Scientist: What surface of the target, cobalamin biosynthesis protein CobE, does this antibody Fv cover? Here are the sequences.

Target: MTEISTAPTLVVGLGCQRGCPVSTLRALLDQALQAHQIELREIKALASIDLKREEPGLIELAEQLALPLMYFSSEQLAGYQPQLTHHSDIAFERTGCYGVAESAALALAEQLTQAPAKLLISRQKYAQATLALACAA

Starting design: VH: EVQLVQSGAEVKKPGSSVKVSCKASGYAVLRYMLHWVRQAPGQGLEWIGEIMLYFGITKYNQKFKDRATLTVDKSTSTAYMELSSLRSEDTAVYYCARPRGIGSPSKLDVWGQGTLVTVSS VL: DIQMTQSPSSVSASVGDRVTITCKASQSVDDYLAWYQQKPGKSPKLLIYKFYGLQSGVPSRFSDSGSGTDFTLTISSLQPEDFATYFCQQYYSSPYTFGGGTKVEIK

The predicted pose of the binder on its target:
């Protein structure tokens, strides 16, 4: 018999400007989860773009939460452009991706489940940080 | 206080397979990426692949994709690297290694002690 | 795959000498390059990388320079414990490739 999970897989995608503090990222995460009545323990992983792989804030957030953090190339994220709810010309100029947070969330949710993902929290922005949340069954 | 402890040395015949284990310990150890790297005698280091321990997601150096298999037993926090169709040029010390932090990129800060695999007839 | 060409393959030097090791990437790896030290019979040890400056516990005699395709590791005053083989590694894109190594031997 196959075991059946009743809970969807929830993944947070993150974008940030250079030097974004962990406190900004954490505040945005906590606010977004609270506003949507999602508990932190429901989150399975974090995702971002590989251009941000050395950002101390992202690294520290993953460590604080003890959550896996996966990075995707701009090429990998480009395929999610049609699913984006927000397009940032500034993000594209800096990264080659119009929506890092949304694209990374969708990409990781699909990678973890091998099923189509959708956004539960469209892009949220706070200071230097952006966030989205995706789910897949 | 993170440790990676590998299985002991092995002697194998050409055409056979070897399965090297790497037991990880420490806080949140399953949240890390684990990498496999080998070093032939007197030669440099060669990246075989990586596994995201929590989900079992793998990525391989294309050179090894058809012969290498990375797995994890989450109940024992033990990762495995299996290499099939062994040849004499596969004689090497095989290492598991990981980045310092869960979110850190692929700078390999913590290394296992290495497992010598000797392939001879 | 990004090829890392490291030179020299070996160097004999005396305690106190300045040793320079170079690493050339076949395409830009930006600043995503790390250096490792490996002593005989031991596992490699992550030594130095660009981000966050020098790592805790790395002696100040070690320094790195370069970006893009050309990188240099310098040991300003060689010590007996620096007898080892040194490798560069790009971590820009997989497969994460290493240089062929430079064996530093004390005369």
């Amino acid at each position: 018999m196959t075991e059946i999970s009743t809970a969807p897989t929830l993944v947070v995608g993150l974008g940030c400007q250079r030097g974004c503090p962990v406190s900004t990222l954490r505040a945005l995460l906590d606010q977004a989860l609270q506003a949507h009545q999602i508990e932190l323990r429901e989150i399975k992983a974090l995702a971002s773009i590989d251009l941000k792989r050395e950002e101390p804030g992202l690294i520290e957030l993953a460590e604080q939460l003890a959550l896996p953090l996966m990075y995707f190339s701009s090429e990998q994220l480009a395929g999610y452009q049609p699913q984006l709810t927000h397009h940032s010309d500034i993000a594209f100029e800096r990264t080659g991706c119009y929506g890092v947070a949304e694209s990374a969330a969708l990409a990781l949710a699909e990678q973890l489940t091998q099923a189509p993902a959708k956004l539960l929290i469209s892009r949220q922005k706070y200071a230097q940080a952006t966030l989205a949340l995706a789910c897949a069954a | 206080e993170v440790q990676l402890v590998q299985s002991g040395a092995e002697v194998k015949k050409p055409g056979s397979s070897v399965k090297v284990s790497c037991k990880a310990s420490g806080y949140a150890v399953l949240r890390y990426m684990l990498h496999w790297v080998r070093q032939a005698p007197g030669q440099g280091l060669e990246w075989i692949g990586e596994i995201m321990l929590y989900f079992g997601i793998t990525k391989y150096n294309q050179k090894f994709k058809d012969r290498a298999t990375l797995t994890v037993d989450k109940s024992t926090s033990t990762a495995y690297m299996e290499l099939s169709s062994l040849r004499s040029e596969d004689t090497a010390v095989y290492y598991c290694a990981r980045p310092r932090g869960i979110g850190s990129p692929s700078k390999l800060d913590v290394w296992g002690q290495g497992t010598l695999v000797t392939v001879s007839s | 795959d990004i090829q890392m060409t490291q030179s020299p393959s070996s160097v004999s030097a005396s305690v106190g000498d300045r040793v320079t090791i170079t690493c050339k990437a076949s395409q830009s790896v930006d600043d995503y390059l790390a250096w490792y030290q490996q002593k005989p019979g031991k596992s490699p040890k992550l030594l130095i990388y660009k981000f966050y400056g020098l790592q805790s516990g790395v002696p100040s005699r070690f320094s790195d320079s370069g970006s893009g395709t050309d990188f240099t590791l310098t040991i300003s005053s060689l010590q007996p414990e620096d007898f080892a083989t040194y490798f560069c590694q790009q971590y820009y894109s997989s497969p994460y490739t290493f240089g062929g190594g430079t064996k530093v031997e004390i005369k």

Colleague: It covers a patch running from the charged loop residues Arg53 and Glu54, along a helix bearing Glu63, past Ala66 and Pro68, to a strand with Met70 and Tyr71. Lys44, Gln111 and Leu112 also take part. Target residues have no prefix, while antibody residues carry H: or L: for heavy or light, numbered sequentially along each chain. Every structure and binding outcome we discuss is computed rather than measured.

Scientist: The first mutant is H:Lys107Val + L:Tyr52Ser. H:Lys107 forms a salt bridge with Glu54, while L:Tyr52 hydrogen-bonds to that residue's backbone and rests against Pro56. Briefly, what happens to binding?

Colleague: The pair is predicted to impair it severely, so the starting design remains the current lead. No reliable pose emerges. Losing the charge partner of Glu54 is a plausible cause, though this mutant cannot separate the two changes.

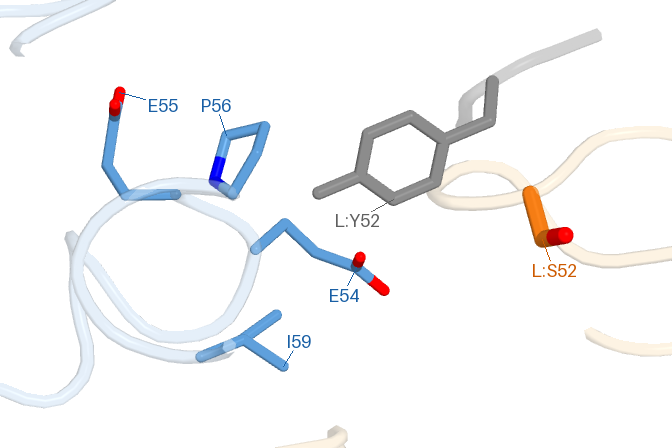
L:Tyr52Ser is overlaid on the earlier pose near Glu54, Glu55, Pro56 and Ile59, with the old side chain gray, the new one orange and target residues blue. The close-ups each come from a single predicted structure, whose polar contacts are dashed; the description keeps to bonds found in a majority of the models.

Scientist: H:Tyr54 grazes Pro68, and L:Phe51 lies against Glu54. Does H:Tyr54Leu + L:Phe51Arg tighten or loosen the modelled complex?

Colleague: It loosens it greatly and is dropped. The antibody's placement becomes uncertain. Arginine beside a glutamate sounds attractive, but it may fit poorly where a ring sat, and the leucine could also be responsible.

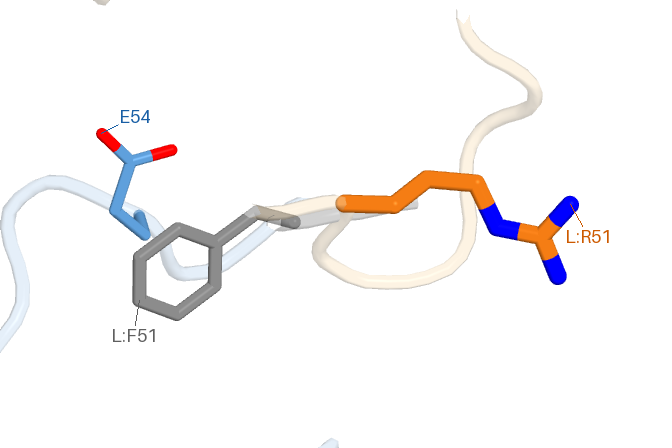
L:Phe51Arg is shown beside Glu54.

Scientist: H:Tyr27 leans on Ala66, and H:Asp109 has no stable target contact. Up, down or flat: binding after H:Tyr27Arg + H:Asp109Ala?

Colleague: Up, in the prediction, and this becomes the current lead. Neither new residue holds a contact with the target, so the contacts don't explain the gain.

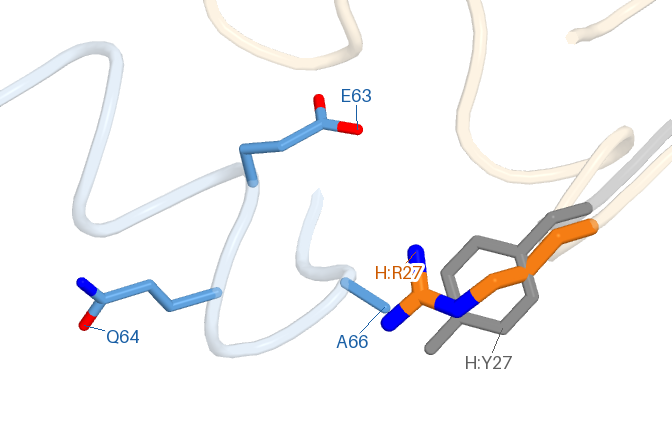
H:Tyr27Arg is shown with Glu63, Gln64 and Ala66.

Scientist: H:Lys107Asn + L:Tyr32Ser replaces the lysine paired with Glu54 and a ring lying against Arg53 and Glu54. Does it bind less or more avidly than the current lead?

Colleague: Far less avidly, by prediction, so neither change stays. There is no dependable pose, but two short, neutral side chains probably cannot replace the charge pairing and broad packing.

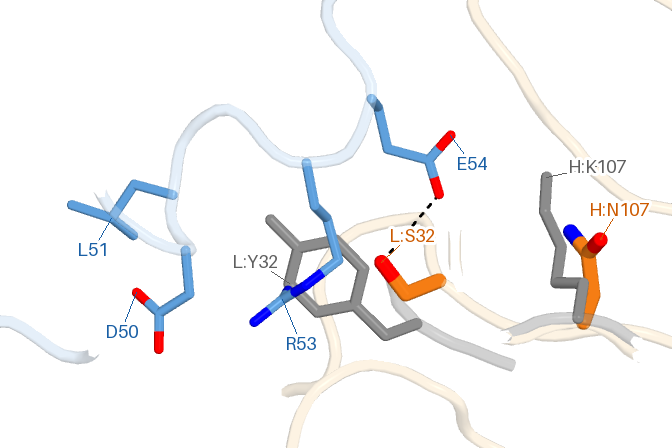
H:Lys107Asn + L:Tyr32Ser is shown with Asp50, Leu51, Arg53 and Glu54.

Scientist: H:Ile102 touches Ala66 and hydrogen-bonds through its backbone to Glu63. In the current lead, H:Gly103 skims Ile59, Ala62, Leu69 and Tyr71. What does H:Ile102Val + H:Gly103Trp do to binding?

Colleague: It sharply impairs predicted binding and is set aside. No trustworthy arrangement appears. Glycine lets a loop approach a surface closely, so tryptophan may simply have no room, although the valine's effect is unknown.

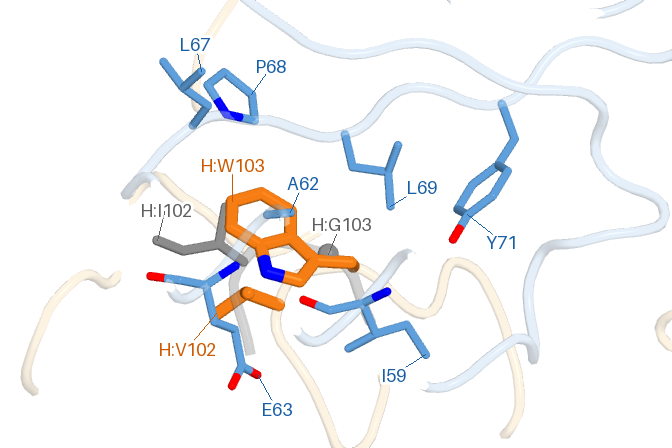
H:Ile102Val + H:Gly103Trp is shown among target residues including Ile59, Ala62, Glu63, Leu69 and Tyr71.

Scientist: Take H:Lys107Tyr alone, replacing the salt-bridge partner of Glu54. Is the modelled complex tighter or looser?

Colleague: Much looser, so lysine stays. The pose is unresolved, but here the loss belongs to a single position. It suggests that Glu54 needs a positive partner, for which a large polar ring is no substitute.

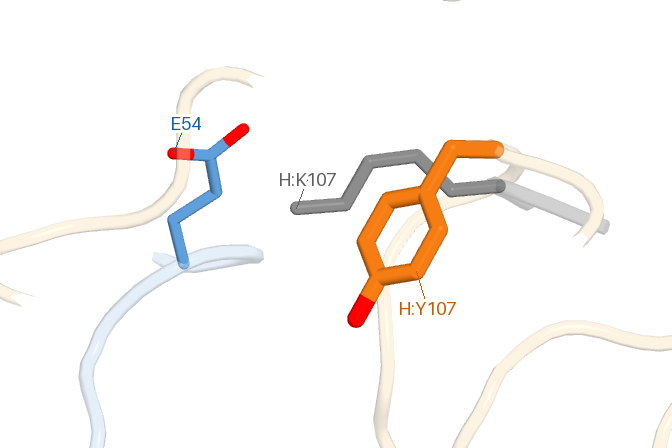
H:Lys107Tyr is shown beside Glu54.

Scientist: H:Gly101 only brushes Glu63. Is binding up, down or flat after H:Gly101Lys?

Colleague: Predicted binding is up, and the change joins the current lead. The lysine lies along Ile59 and Glu63 and forms a salt bridge with Glu60. It likely suits this acidic helix in two ways: its hydrocarbon stem supplies packing, and its tip supplies the opposite charge.

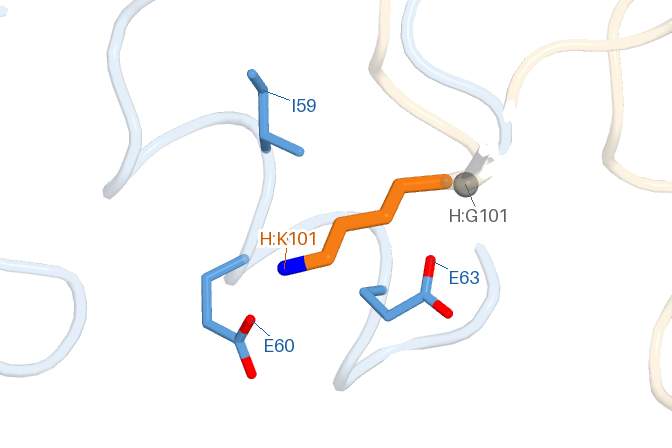
H:Gly101Lys is shown with Ile59, Glu60 and Glu63.

Scientist: The backbone of H:Gly103 now hydrogen-bonds to Tyr71, and H:Ser104 just reaches Ile59. Would H:Gly103His + H:Ser104Thr bind less or more avidly?

Colleague: Much less avidly, according to the model, and it is discarded. With no credible pose, I can only infer that added bulk crowds this close approach or bends the loop. Either change could contribute.

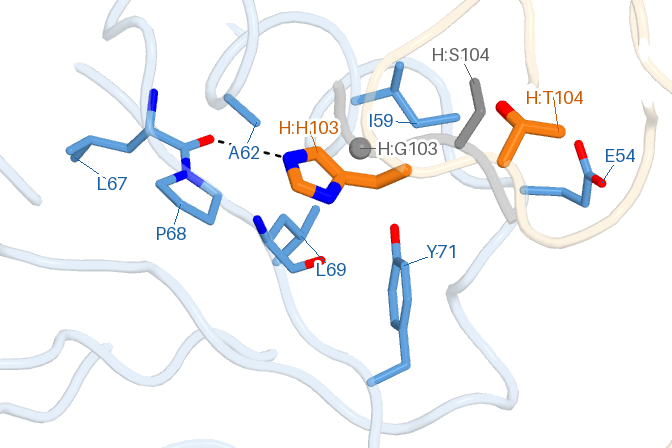
H:Gly103His + H:Ser104Thr is shown among target residues including Glu54, Ile59, Ala62, Leu69 and Tyr71.

Scientist: H:Ile57 rests on Gln111, and L:Tyr32 on Arg53 and Glu54. Briefly, H:Ile57Ser + L:Tyr32Gln and binding?

Colleague: The pair impairs it in the prediction, so the current lead stands. The serine only grazes Met70 and Gln111, and the glutamine keeps Glu54 but loses Arg53. Elsewhere, H:Tyr54 settles against Pro68, and H:Phe55 trades Lys44 for Leu69 and Met70, while H:Met52 loses Pro68 and L:Phe51 loses Glu54. The new contacts apparently fail to repay the lost packing.

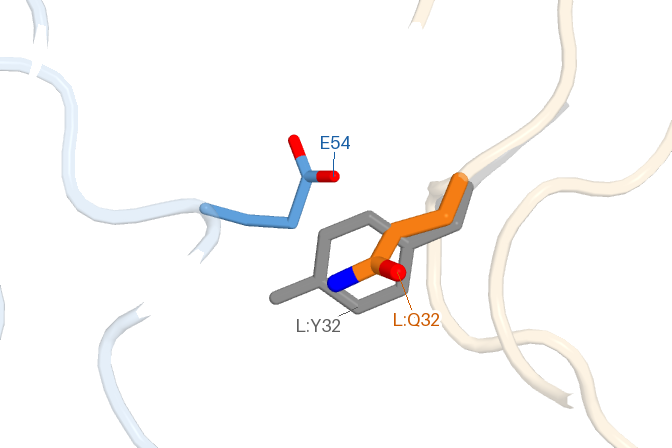
L:Tyr32Gln is shown beside Glu54, with the old binder overlaid on the new pose.

Scientist: H:Met33 sits against Met70, and L:Phe51 against Glu54. Does H:Met33Ile + L:Phe51Gly tighten or loosen the complex?

Colleague: It loosens the computed complex markedly and is not kept. Neither replacement maintains a target contact. Branched isoleucine probably lacks methionine's reach, and glycine has no side chain to offer, so two separate patches lose support together.

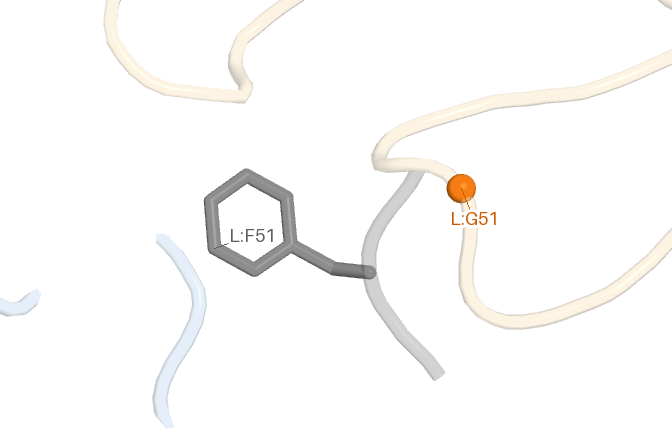
L:Phe51Gly is shown with the old binder overlaid on the new pose and no target residue near enough to draw.

Scientist: And L:Phe51Thr by itself, replacing that same ring against Glu54: up, down or flat?

Colleague: Down, as predicted binding goes, so phenylalanine stays. Threonine makes no lasting contact with the target. This isolates the position and suggests that the ring's packing matters even against a charged residue, since glutamate also has a hydrocarbon stem.

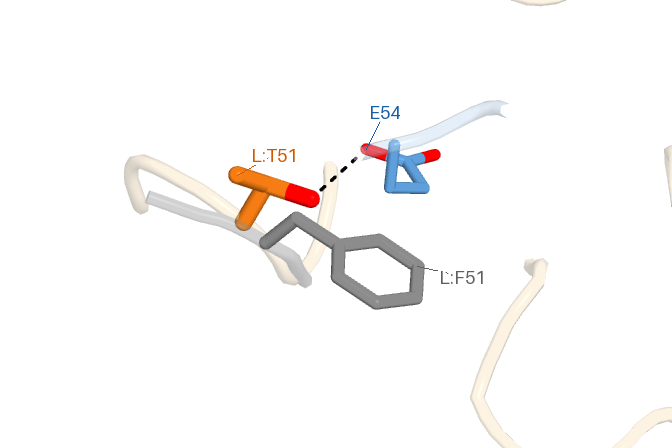
L:Phe51Thr is shown beside Glu54.

Scientist: H:Pro105 nestles against Arg53 and Glu54, while L:Val29 has no regular target contact. Does H:Pro105Arg + L:Val29Ile bind less or more avidly than the current lead?

Colleague: It is expected to bind far less avidly and is rejected. The new arginine only skims Arg53 and Tyr71, and L:Ile29 gains no stable contact. H:Tyr54 picks up packing with Pro68, but L:Tyr91 loses its hydrogen bond to Glu54. Proline may hold the loop in shape, and arginine may be repelled by Arg53, though the light-chain change is not excluded.

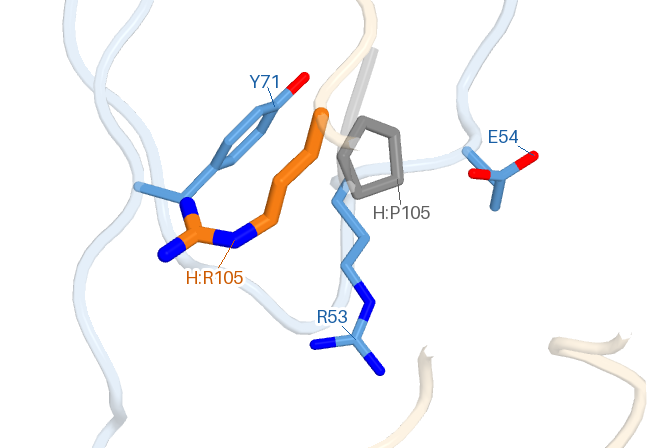
H:Pro105Arg is shown with Arg53, Glu54 and Tyr71.

Scientist: H:Lys107 still pairs with Glu54, and L:Tyr52 now only brushes Pro56. How does H:Lys107Arg + L:Tyr52Ser affect binding?

Colleague: It improves predicted binding, and both changes enter the current lead. Arginine keeps the salt bridge, while serine has no persistent target contact. Arginine's broader charged group may engage Glu54 better, but neither change can take sole credit. Because the serine is tolerated here, valine looks the likelier culprit in the first mutant.

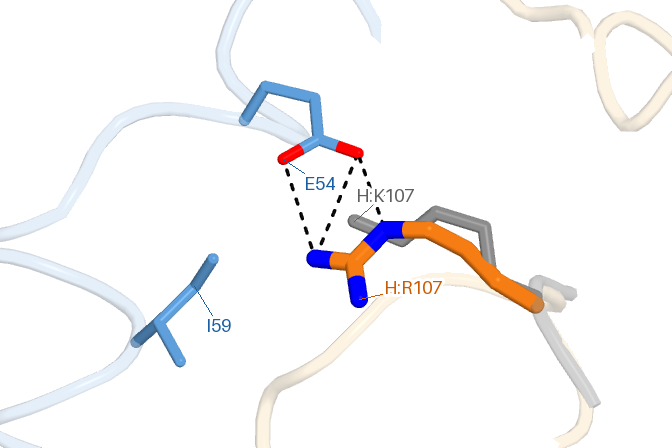
H:Lys107Arg is shown with Glu54 and Ile59.

Scientist: H:Arg107Pro + L:Phe51Tyr alters both that salt-bridge partner and the ring against Glu54. Does the modelled complex tighten or loosen?

Colleague: It loosens greatly, leaving the current lead in place. No convincing pose forms. Proline removes the charge and constrains the backbone, which could be enough, and the effect of tyrosine's added hydroxyl cannot be separated.

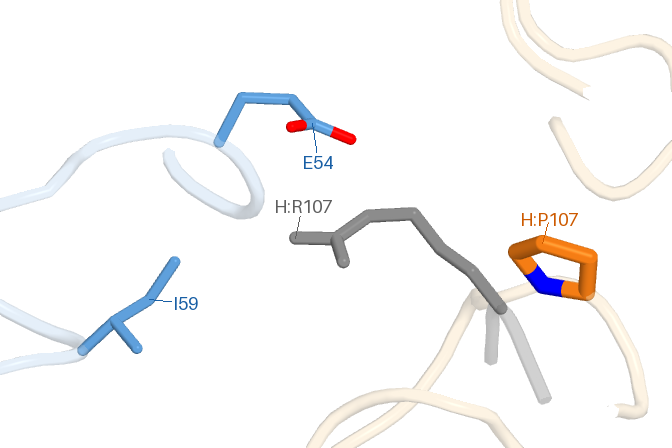
H:Arg107Pro is shown with Glu54 and Ile59.

Scientist: Which design is best overall?

Colleague: The one carrying H:Tyr27Arg + H:Gly101Lys + H:Lys107Arg + H:Asp109Ala + L:Tyr52Ser. It is predicted to bind far better than the start, with a confidently modelled interface.

Final design: VH: EVQLVQSGAEVKKPGSSVKVSCKASGRAVLRYMLHWVRQAPGQGLEWIGEIMLYFGITKYNQKFKDRATLTVDKSTSTAYMELSSLRSEDTAVYYCARPRKIGSPSRLAVWGQGTLVTVSS VL: DIQMTQSPSSVSASVGDRVTITCKASQSVDDYLAWYQQKPGKSPKLLIYKFSGLQSGVPSRFSDSGSGTDFTLTISSLQPEDFATYFCQQYYSSPYTFGGGTKVEIK

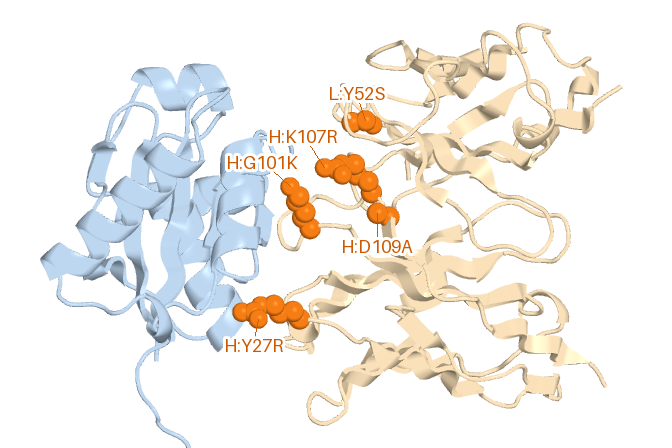
The whole final complex shows the target in pale blue and the binder in pale orange, with side chains that differ from the start as orange spheres.

Scientist: So what does this target want from a binder?

Colleague: The predictions favor long, positive side chains at two sites: H:Lys101 for Glu60 and H:Arg107 for Glu54. Around Arg53 and Glu54, they favor ring packing from H:Pro105, L:Tyr32 and L:Phe51, with hydrogen bonds from L:Tyr91 and L:Tyr92. The backbones of H:Ile102 and H:Gly103 bond to Glu63 and Tyr71, and H:Arg31 bonds to the backbone of Ala66. Hydrophobic H:Met33, H:Met52, H:Phe55 and H:Ile57 cover the region around Pro68, Met70, Gln111 and Leu112.

The clearest things to avoid, in these predictions, are a neutral replacement for H:Arg107 and a small one for L:Phe51. Paired changes also argue, less directly, against adding bulk at H:Gly103, placing arginine at H:Pro105, or giving up the ring of L:Tyr32.